# Editing a minibinder against a Tenacibaculum maritimum lipoprotein

Our target was a probable lipoprotein from Tenacibaculum maritimum.

Target sequence: MKKIIAIFFVIVGMMSSCTKDEASMYKHRILPVKEIKAPKEFEFGRVATITITYELPNTCSYFRSLYYEYKGTTRVIAVNVVEDLETACTQKVIKNEFKFPVRAVQRNDYLFKFWKGKDKEGKDVFKEVVIPVK

Starting binder: QIIEIEELPVKNGKSYVYEGEKYSFHFLEGKDSVILYYYDLKTGKLKSKEYKEKYSEELALRIIEEFESQ

Modelled complex:
Amino acid sequence: MKKIIAIFFVIVGMMSSCTKDEASMYKHRILPVKEIKAPKEFEFGRVATITITYELPNTCSYFRSLYYEYKGTTRVIAVNVVEDLETACTQKVIKNEFKFPVRAVQRNDYLFKFWKGKDKEGKDVFKEVVIPVK
Amino acid sequence: QIIEIEELPVKNGKSYVYEGEKYSFHFLEGKDSVILYYYDLKTGKLKSKEYKEKYSEELALRIIEEFESQ
Repeated sequence: MKKIIAIFFVIVGMMSSCTKDEASMYKHRILPVKEIKAPKEFEFGRVATITITYELPNTCSYFRSLYYEYKGTTRVIAVNVVEDLETACTQKVIKNEFKFPVRAVQRNDYLFKFWKGKDKEGKDVFKEVVIPVK
Repeated sequence: QIIEIEELPVKNGKSYVYEGEKYSFHFLEGKDSVILYYYDLKTGKLKSKEYKEKYSEELALRIIEEFESQ
């Protein structure tokens, strides 16, 4: 969020120095959702806020966007991050939060599936949260 | 081009959510297009705009900059 403003100022001054090599200097990762704060119910047609937390594995990892997949009345959520591969990194876990609005546009219950990572067999694990709509 | 939405969003699809200072951005990825859904954080109004381009992070960041710099 603040990075968009900072990127704007940097881009104005240094935009032509950013090259295609920049894409090869970053690794994209998907991180699990840690904690979830959501309302107990939605009101049809109104906006509510959901808050999630996630843990960055090192000091070179940065939040990029929320993965938000629509599957009928279900929403699948995970955290997209990028890792800077050119910087020496401290293996310090950083706890962060992301808030996002949801406009209730369906009368059916919302089933949110928050990705929690993989189990030992490599299968995806989800925390399921049902939010009814009144 | 810019449409205030009254209908339900698409039933299936992948999206990427970014939050700016003025807006919350949801980019819904299609085959050869992207539908942007964005929320004005002050008013709560939801609007949409279609782009006839394949989704990319570069496209998303450019669009965000355009909306946030106005």

Every structure and outcome here was predicted by computation, not measured.

## Trial 1: N12K/K45E

Let's begin with N12K/K45E. In the starting binder, our first template, N12 on the first strand hydrogen-bonded to the backbone of target G72, while K45 had no lasting contact.

The variant was predicted to engage the target less tightly, so the template stayed. No reliable bound structure emerged to tell us why.

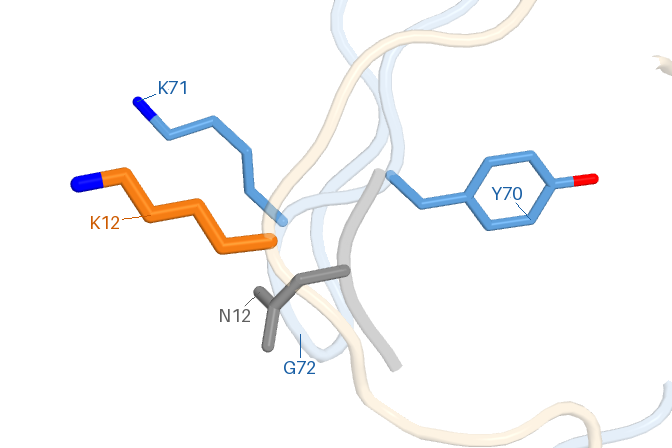
N12K beside target Y70, K71 and G72, with the old side chain gray, the new one orange and target residues blue. Here and below, any dashes link polar atoms that lie close in one sampled model; a bond that most other predictions lack is treated as absent in the text.

## Trial 2: V17I/S24L

Binder V17 paired its backbone with target L66 and lay against L66, Y68 and F98. S24, on the binder's second strand, grazed target P101.

Judged against the template, V17I/S24L conferred greatly improved predicted binding and took its place. I17 kept valine's contacts, L24 settled against target P101, and the binder shifted, its E6 reaching target R103. Larger hydrophobic side chains may have fitted better, but we can't credit either alone.

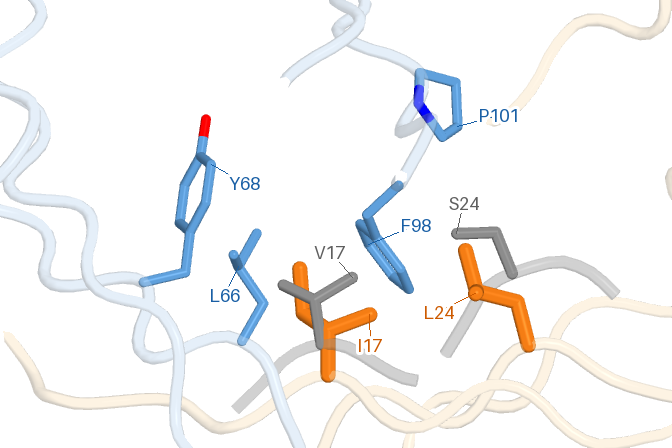
V17I/S24L with target L66, Y68, F98 and P101.

## Trial 3: I17V/H26N

Next, I17V/H26N restored valine against target L66, Y68 and F98, and replaced a second-strand histidine that brushed target Y68 and Y70.

In the model, this looked like a far worse binder, with no dependable placement. Valine had been tolerated at the start, so H26N or the combination with binder L24 may have contributed.

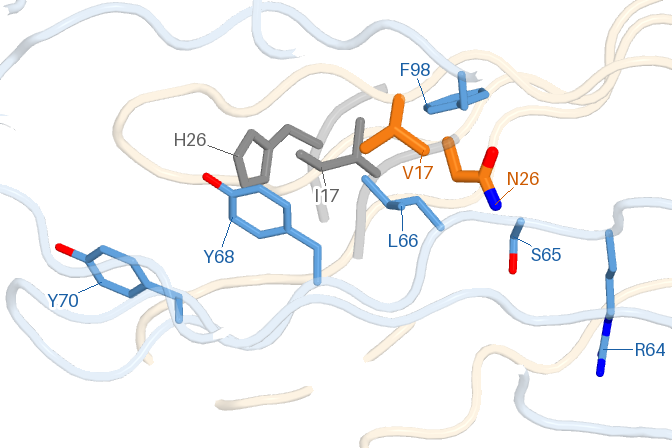
I17V/H26N with target R64, S65, L66, Y68, Y70 and F98.

## Trial 4: E6D/S15Q

Now consider two polar positions. Binder E6, in the N-terminal loop, formed a salt bridge with target R103, and binder S15 hydrogen-bonded to the backbone of target Y68.

The expected effect of E6D/S15Q on affinity was strongly detrimental, and the complex was uncertain. Perhaps aspartate was too short, or glutamine too long for the strand pairing.

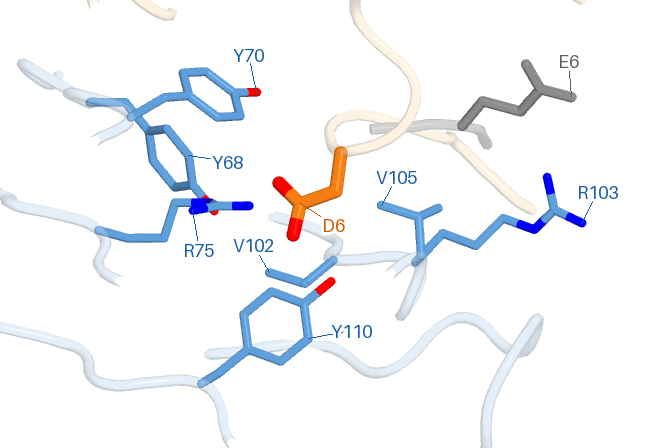
E6D laid onto the template's pose, with target Y68, Y70, R75, V102, R103, V105 and Y110.

## Trial 5: E4F

What about an aromatic ring in that loop? E4F replaced a glutamate that rested against target V47.

The binder bearing it was predicted to engage far less tightly than the template. It couldn't be placed reliably, so the contacts didn't explain the loss in this sequence.

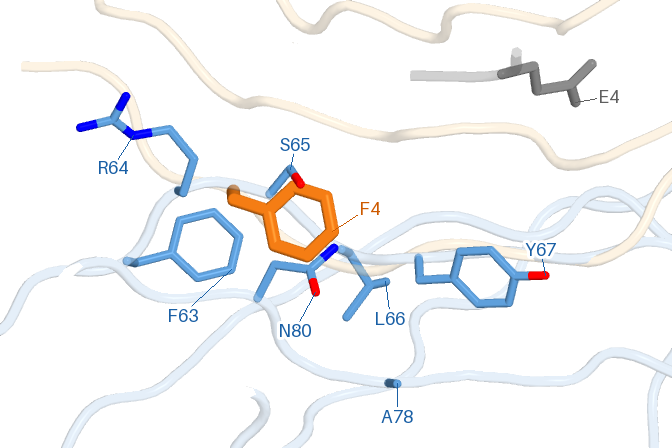
E4F laid onto the template's pose, with target F63, R64, S65, L66, Y67, A78 and N80.

## Trial 6: Y16R/Y18A

Back on the binder's first strand, Y16 leaned on target Y67, and Y18 covered target R64 and S65.

Compared with the template, Y16R/Y18A sharply diminished modelled binding and left no convincing complex. Tyrosines offer broad, flat surfaces, and losing both plausibly cost too much packing.

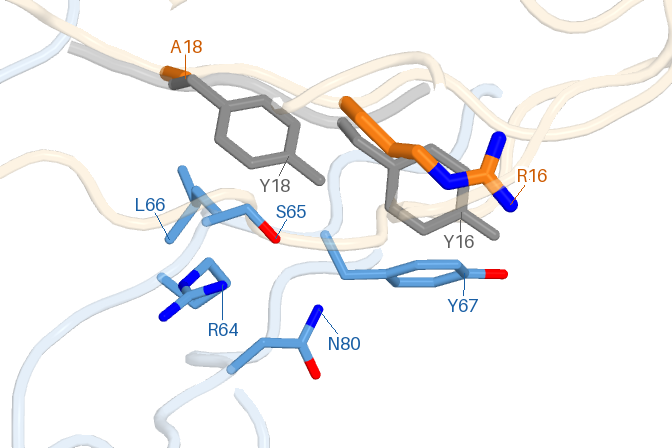
Y16R/Y18A laid onto the template's pose, with target R64, S65, L66, Y67 and N80.

## Trial 7: Y16Q/I17Y

Y16Q/I17Y effectively moved a ring one step along, from the position touching target Y67 to the one facing target L66, Y68 and F98.

Computationally, this looked like a much worse binder, with no trustworthy arrangement. Glutamine may have offered too little surface, or the new tyrosine may have crowded the interface.

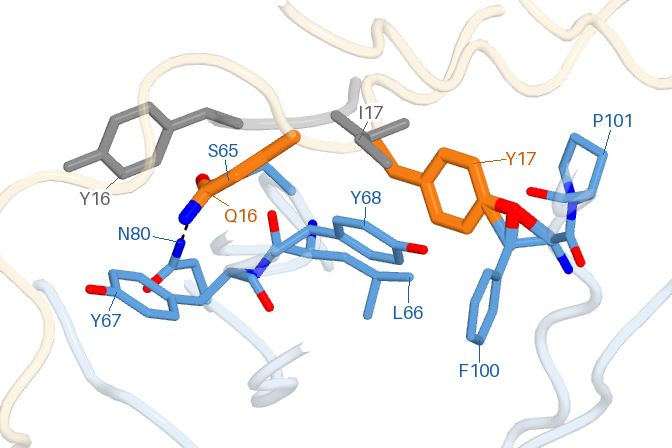
Y16Q/I17Y with target S65, L66, Y67, Y68, N80, F100 and P101.

## Trial 8: E7M/S15I

In the binder's loop, E7 hydrogen-bonded to target Y68 and Y110, touched Y70 and formed a salt bridge with R75. Binder S15 bonded to the backbone of target Y68.

The predicted effect of E7M/S15I on affinity was severely detrimental, and no clear binding mode remained. Neither new side chain could replace those polar bonds, which probably mattered.

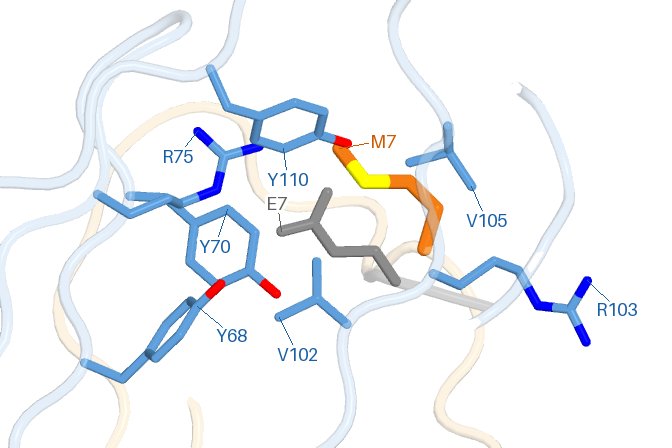
E7M with target Y68, Y70, R75, V102, R103, V105 and Y110.

## Trial 9: Y16L/Y18Q

Y16L/Y18Q put leucine in place of the tyrosine on target Y67, and glutamine in place of the one on target R64 and S65.

This binder was predicted to hold the target far less tightly, and its position was uncertain. Medium-sized substitutes apparently couldn't stand in for both rings. Our template still carried just V17I/S24L.

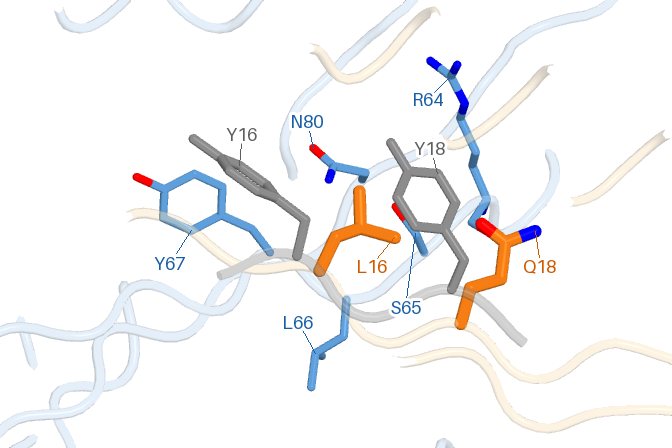
Y16L/Y18Q with target R64, S65, L66, Y67 and N80.

## Trial 10: E19P

Further along the strand, E19P replaced a glutamate that only skimmed target F98.

Judged against the template, it improved predicted binding and was carried forward. P19 nestled against target F63 and F98, and binder E7 gained contact with target V105. Proline's nonpolar ring likely suited those phenylalanines better than a charge did.

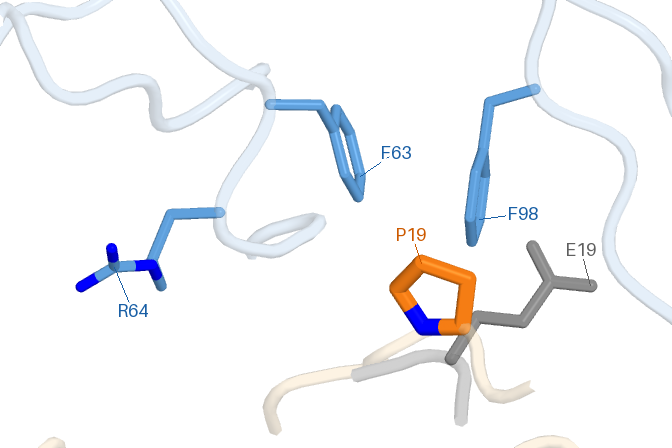
E19P with target F63, R64 and F98.

## Trial 11: E4F/L24S

E4F/L24S revisited the loop phenylalanine and restored the second-strand serine. In the current template, neither E4 nor L24 touched the target consistently.

The variant looked like a better binder in the model and became the template. F4 met target V47 and P101, binder I3 reached target F63, and binder I5 touched target Y68 and bonded to the backbone of target P101. Meanwhile, binder I17 lost its packing against target L66, as did P19 against target F98.

Remember that E4F alone fared badly. Binder S24, P19 or both may have let the loop lie down differently.

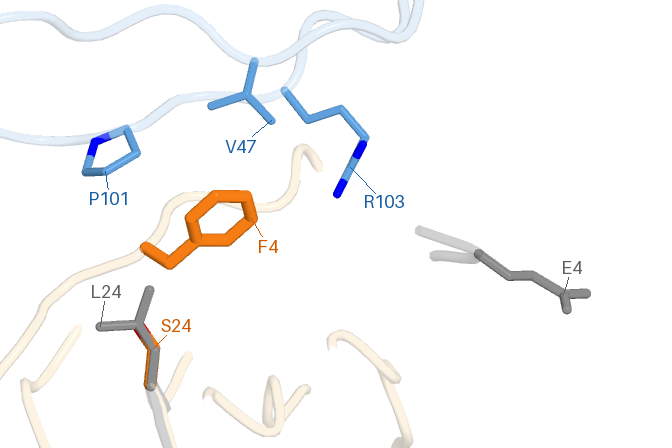
E4F/L24S, with the old binder laid onto the new pose, beside target V47, P101 and R103.

## Trial 12: K14R

K14R swapped one positive side chain for another, where the first strand lay against target Y67 and E69.

Essentially no effect on affinity was expected, and the template kept lysine. Arginine touched the same residues, suggesting that either long, basic side chain served.

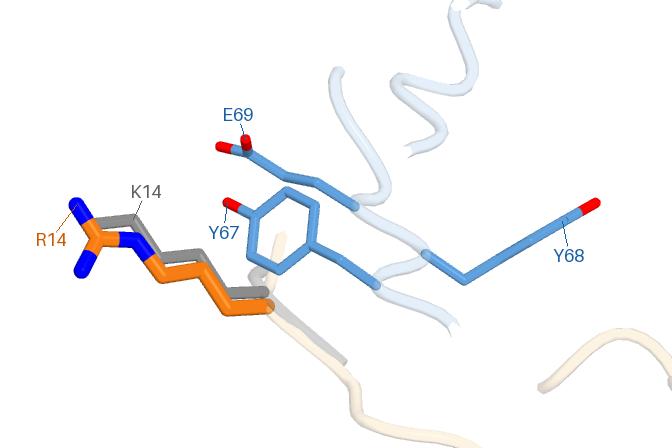
K14R with target Y67, Y68 and E69.

## Trial 13: I17K

I17K replaced an isoleucine that rested on target Y68 and paired backbones with target L66.

The binder bearing lysine was predicted to engage far less tightly, with no credible bound structure. A charge was probably costly against this hydrophobic patch, and isoleucine stayed.

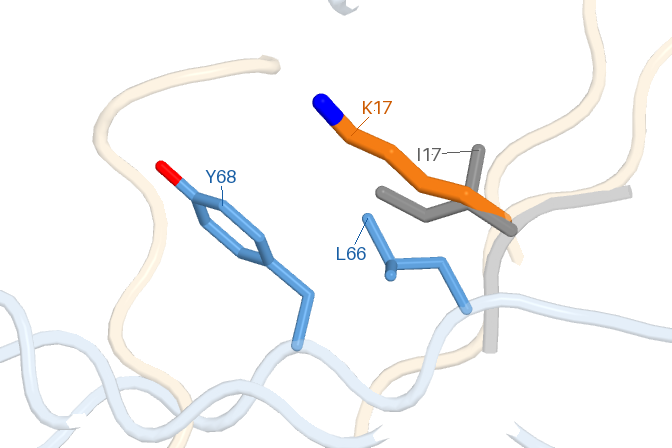
I17K laid onto the template's pose, with target L66 and Y68.

## Trial 14: F4W/E57D

Binder F4 touched target V47 and P101. On the binder's helix, E57 hydrogen-bonded to target H28 and formed a salt bridge with target R64.

F4W/E57D conferred improved predicted binding, giving us a new template. W4 kept target P101 but lost V47, while D57 kept the salt bridge but lost target H28. Binder Q1 and I2 gained packing on target F98 and P101 respectively, and binder E7 lost it on target Y110. A better-seated N-terminus may explain the gain, though neither edit was tried alone.

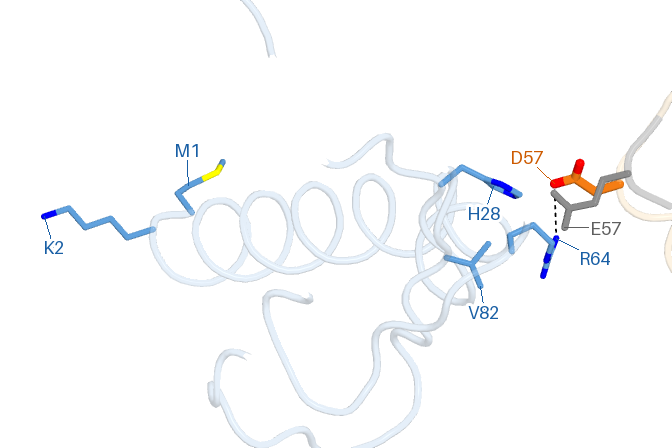
E57D with target M1, K2, H28, R64 and V82.

## Trial 15: V10E/Y16V

In the binder's loop, V10 sat against target Y70, while Y16 still lay on target Y67.

The V10E/Y16V variant looked like a far worse binder in the model and was set aside. E10 hardly reached target Y70, whereas V16 still touched target Y67. Lost hydrophobic packing in the loop, the missing ring, or both could have been responsible.

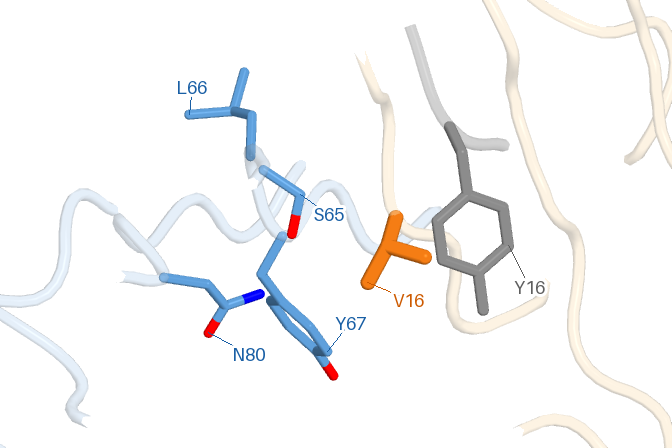
Y16V with target S65, L66, Y67 and N80.

## Trial 16: I5Y/D57N

Binder I5 fitted among target Y68, F100 and V102, its backbone bonded to target P101. Binder D57 paired with target R64.

The expected effect of I5Y/D57N on affinity was strongly detrimental, so the template stood. Y5 hydrogen-bonded to target Y68 and touched P101, but lost F100, V102 and the backbone bond. N57 traded the salt bridge for a hydrogen bond to target H28. The new bonds apparently didn't repay those losses.

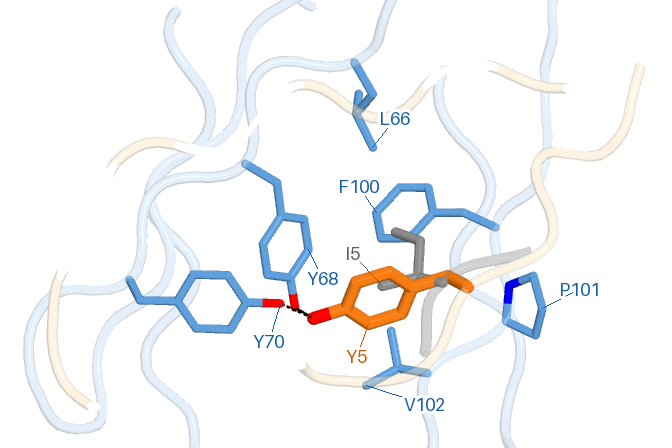
I5Y with target L66, Y68, Y70, F100, P101 and V102.

## What the predictions favored

The best design came from trial 14. It carried E4W/V17I/E19P/E57D and was predicted to bind far better than the start, with a confidently modelled interface.

Its sequence: QIIWIEELPVKNGKSYIYPGEKYSFHFLEGKDSVILYYYDLKTGKLKSKEYKEKYSDELALRIIEEFESQ

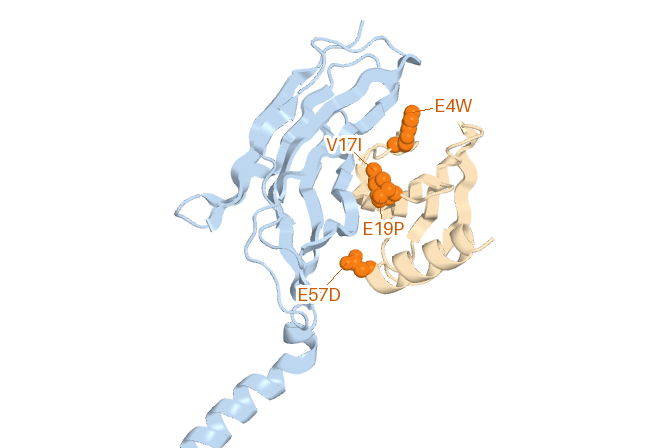
The final complex, with the target pale blue, the binder pale orange and side chains differing from the start as orange spheres.

So what did this target want? First, the predictions favored a binder strand pairing through G13, S15 and I17 with the backbones of target Y70, Y68 and L66. Along it, they favored lysine or arginine at 14, small serine at 15, tyrosines at 16 and 18, hydrophobic isoleucine at 17 and proline at 19.

Second, they favored a hydrophobic N-terminal loop along target F98 to V102, with isoleucines at binder positions 3 and 5. A ring at 4 appeared in better designs only alongside binder P19 and S24. Third, acidic binder residues at 6, 7 and 57 met target R103, R75 and R64 respectively.

The predictions argued against lysine at 17 and, more tentatively because those edits came in pairs, against removing the tyrosines, enlarging 5, 15 or 17, charging 10, or neutralizing 7 or 57.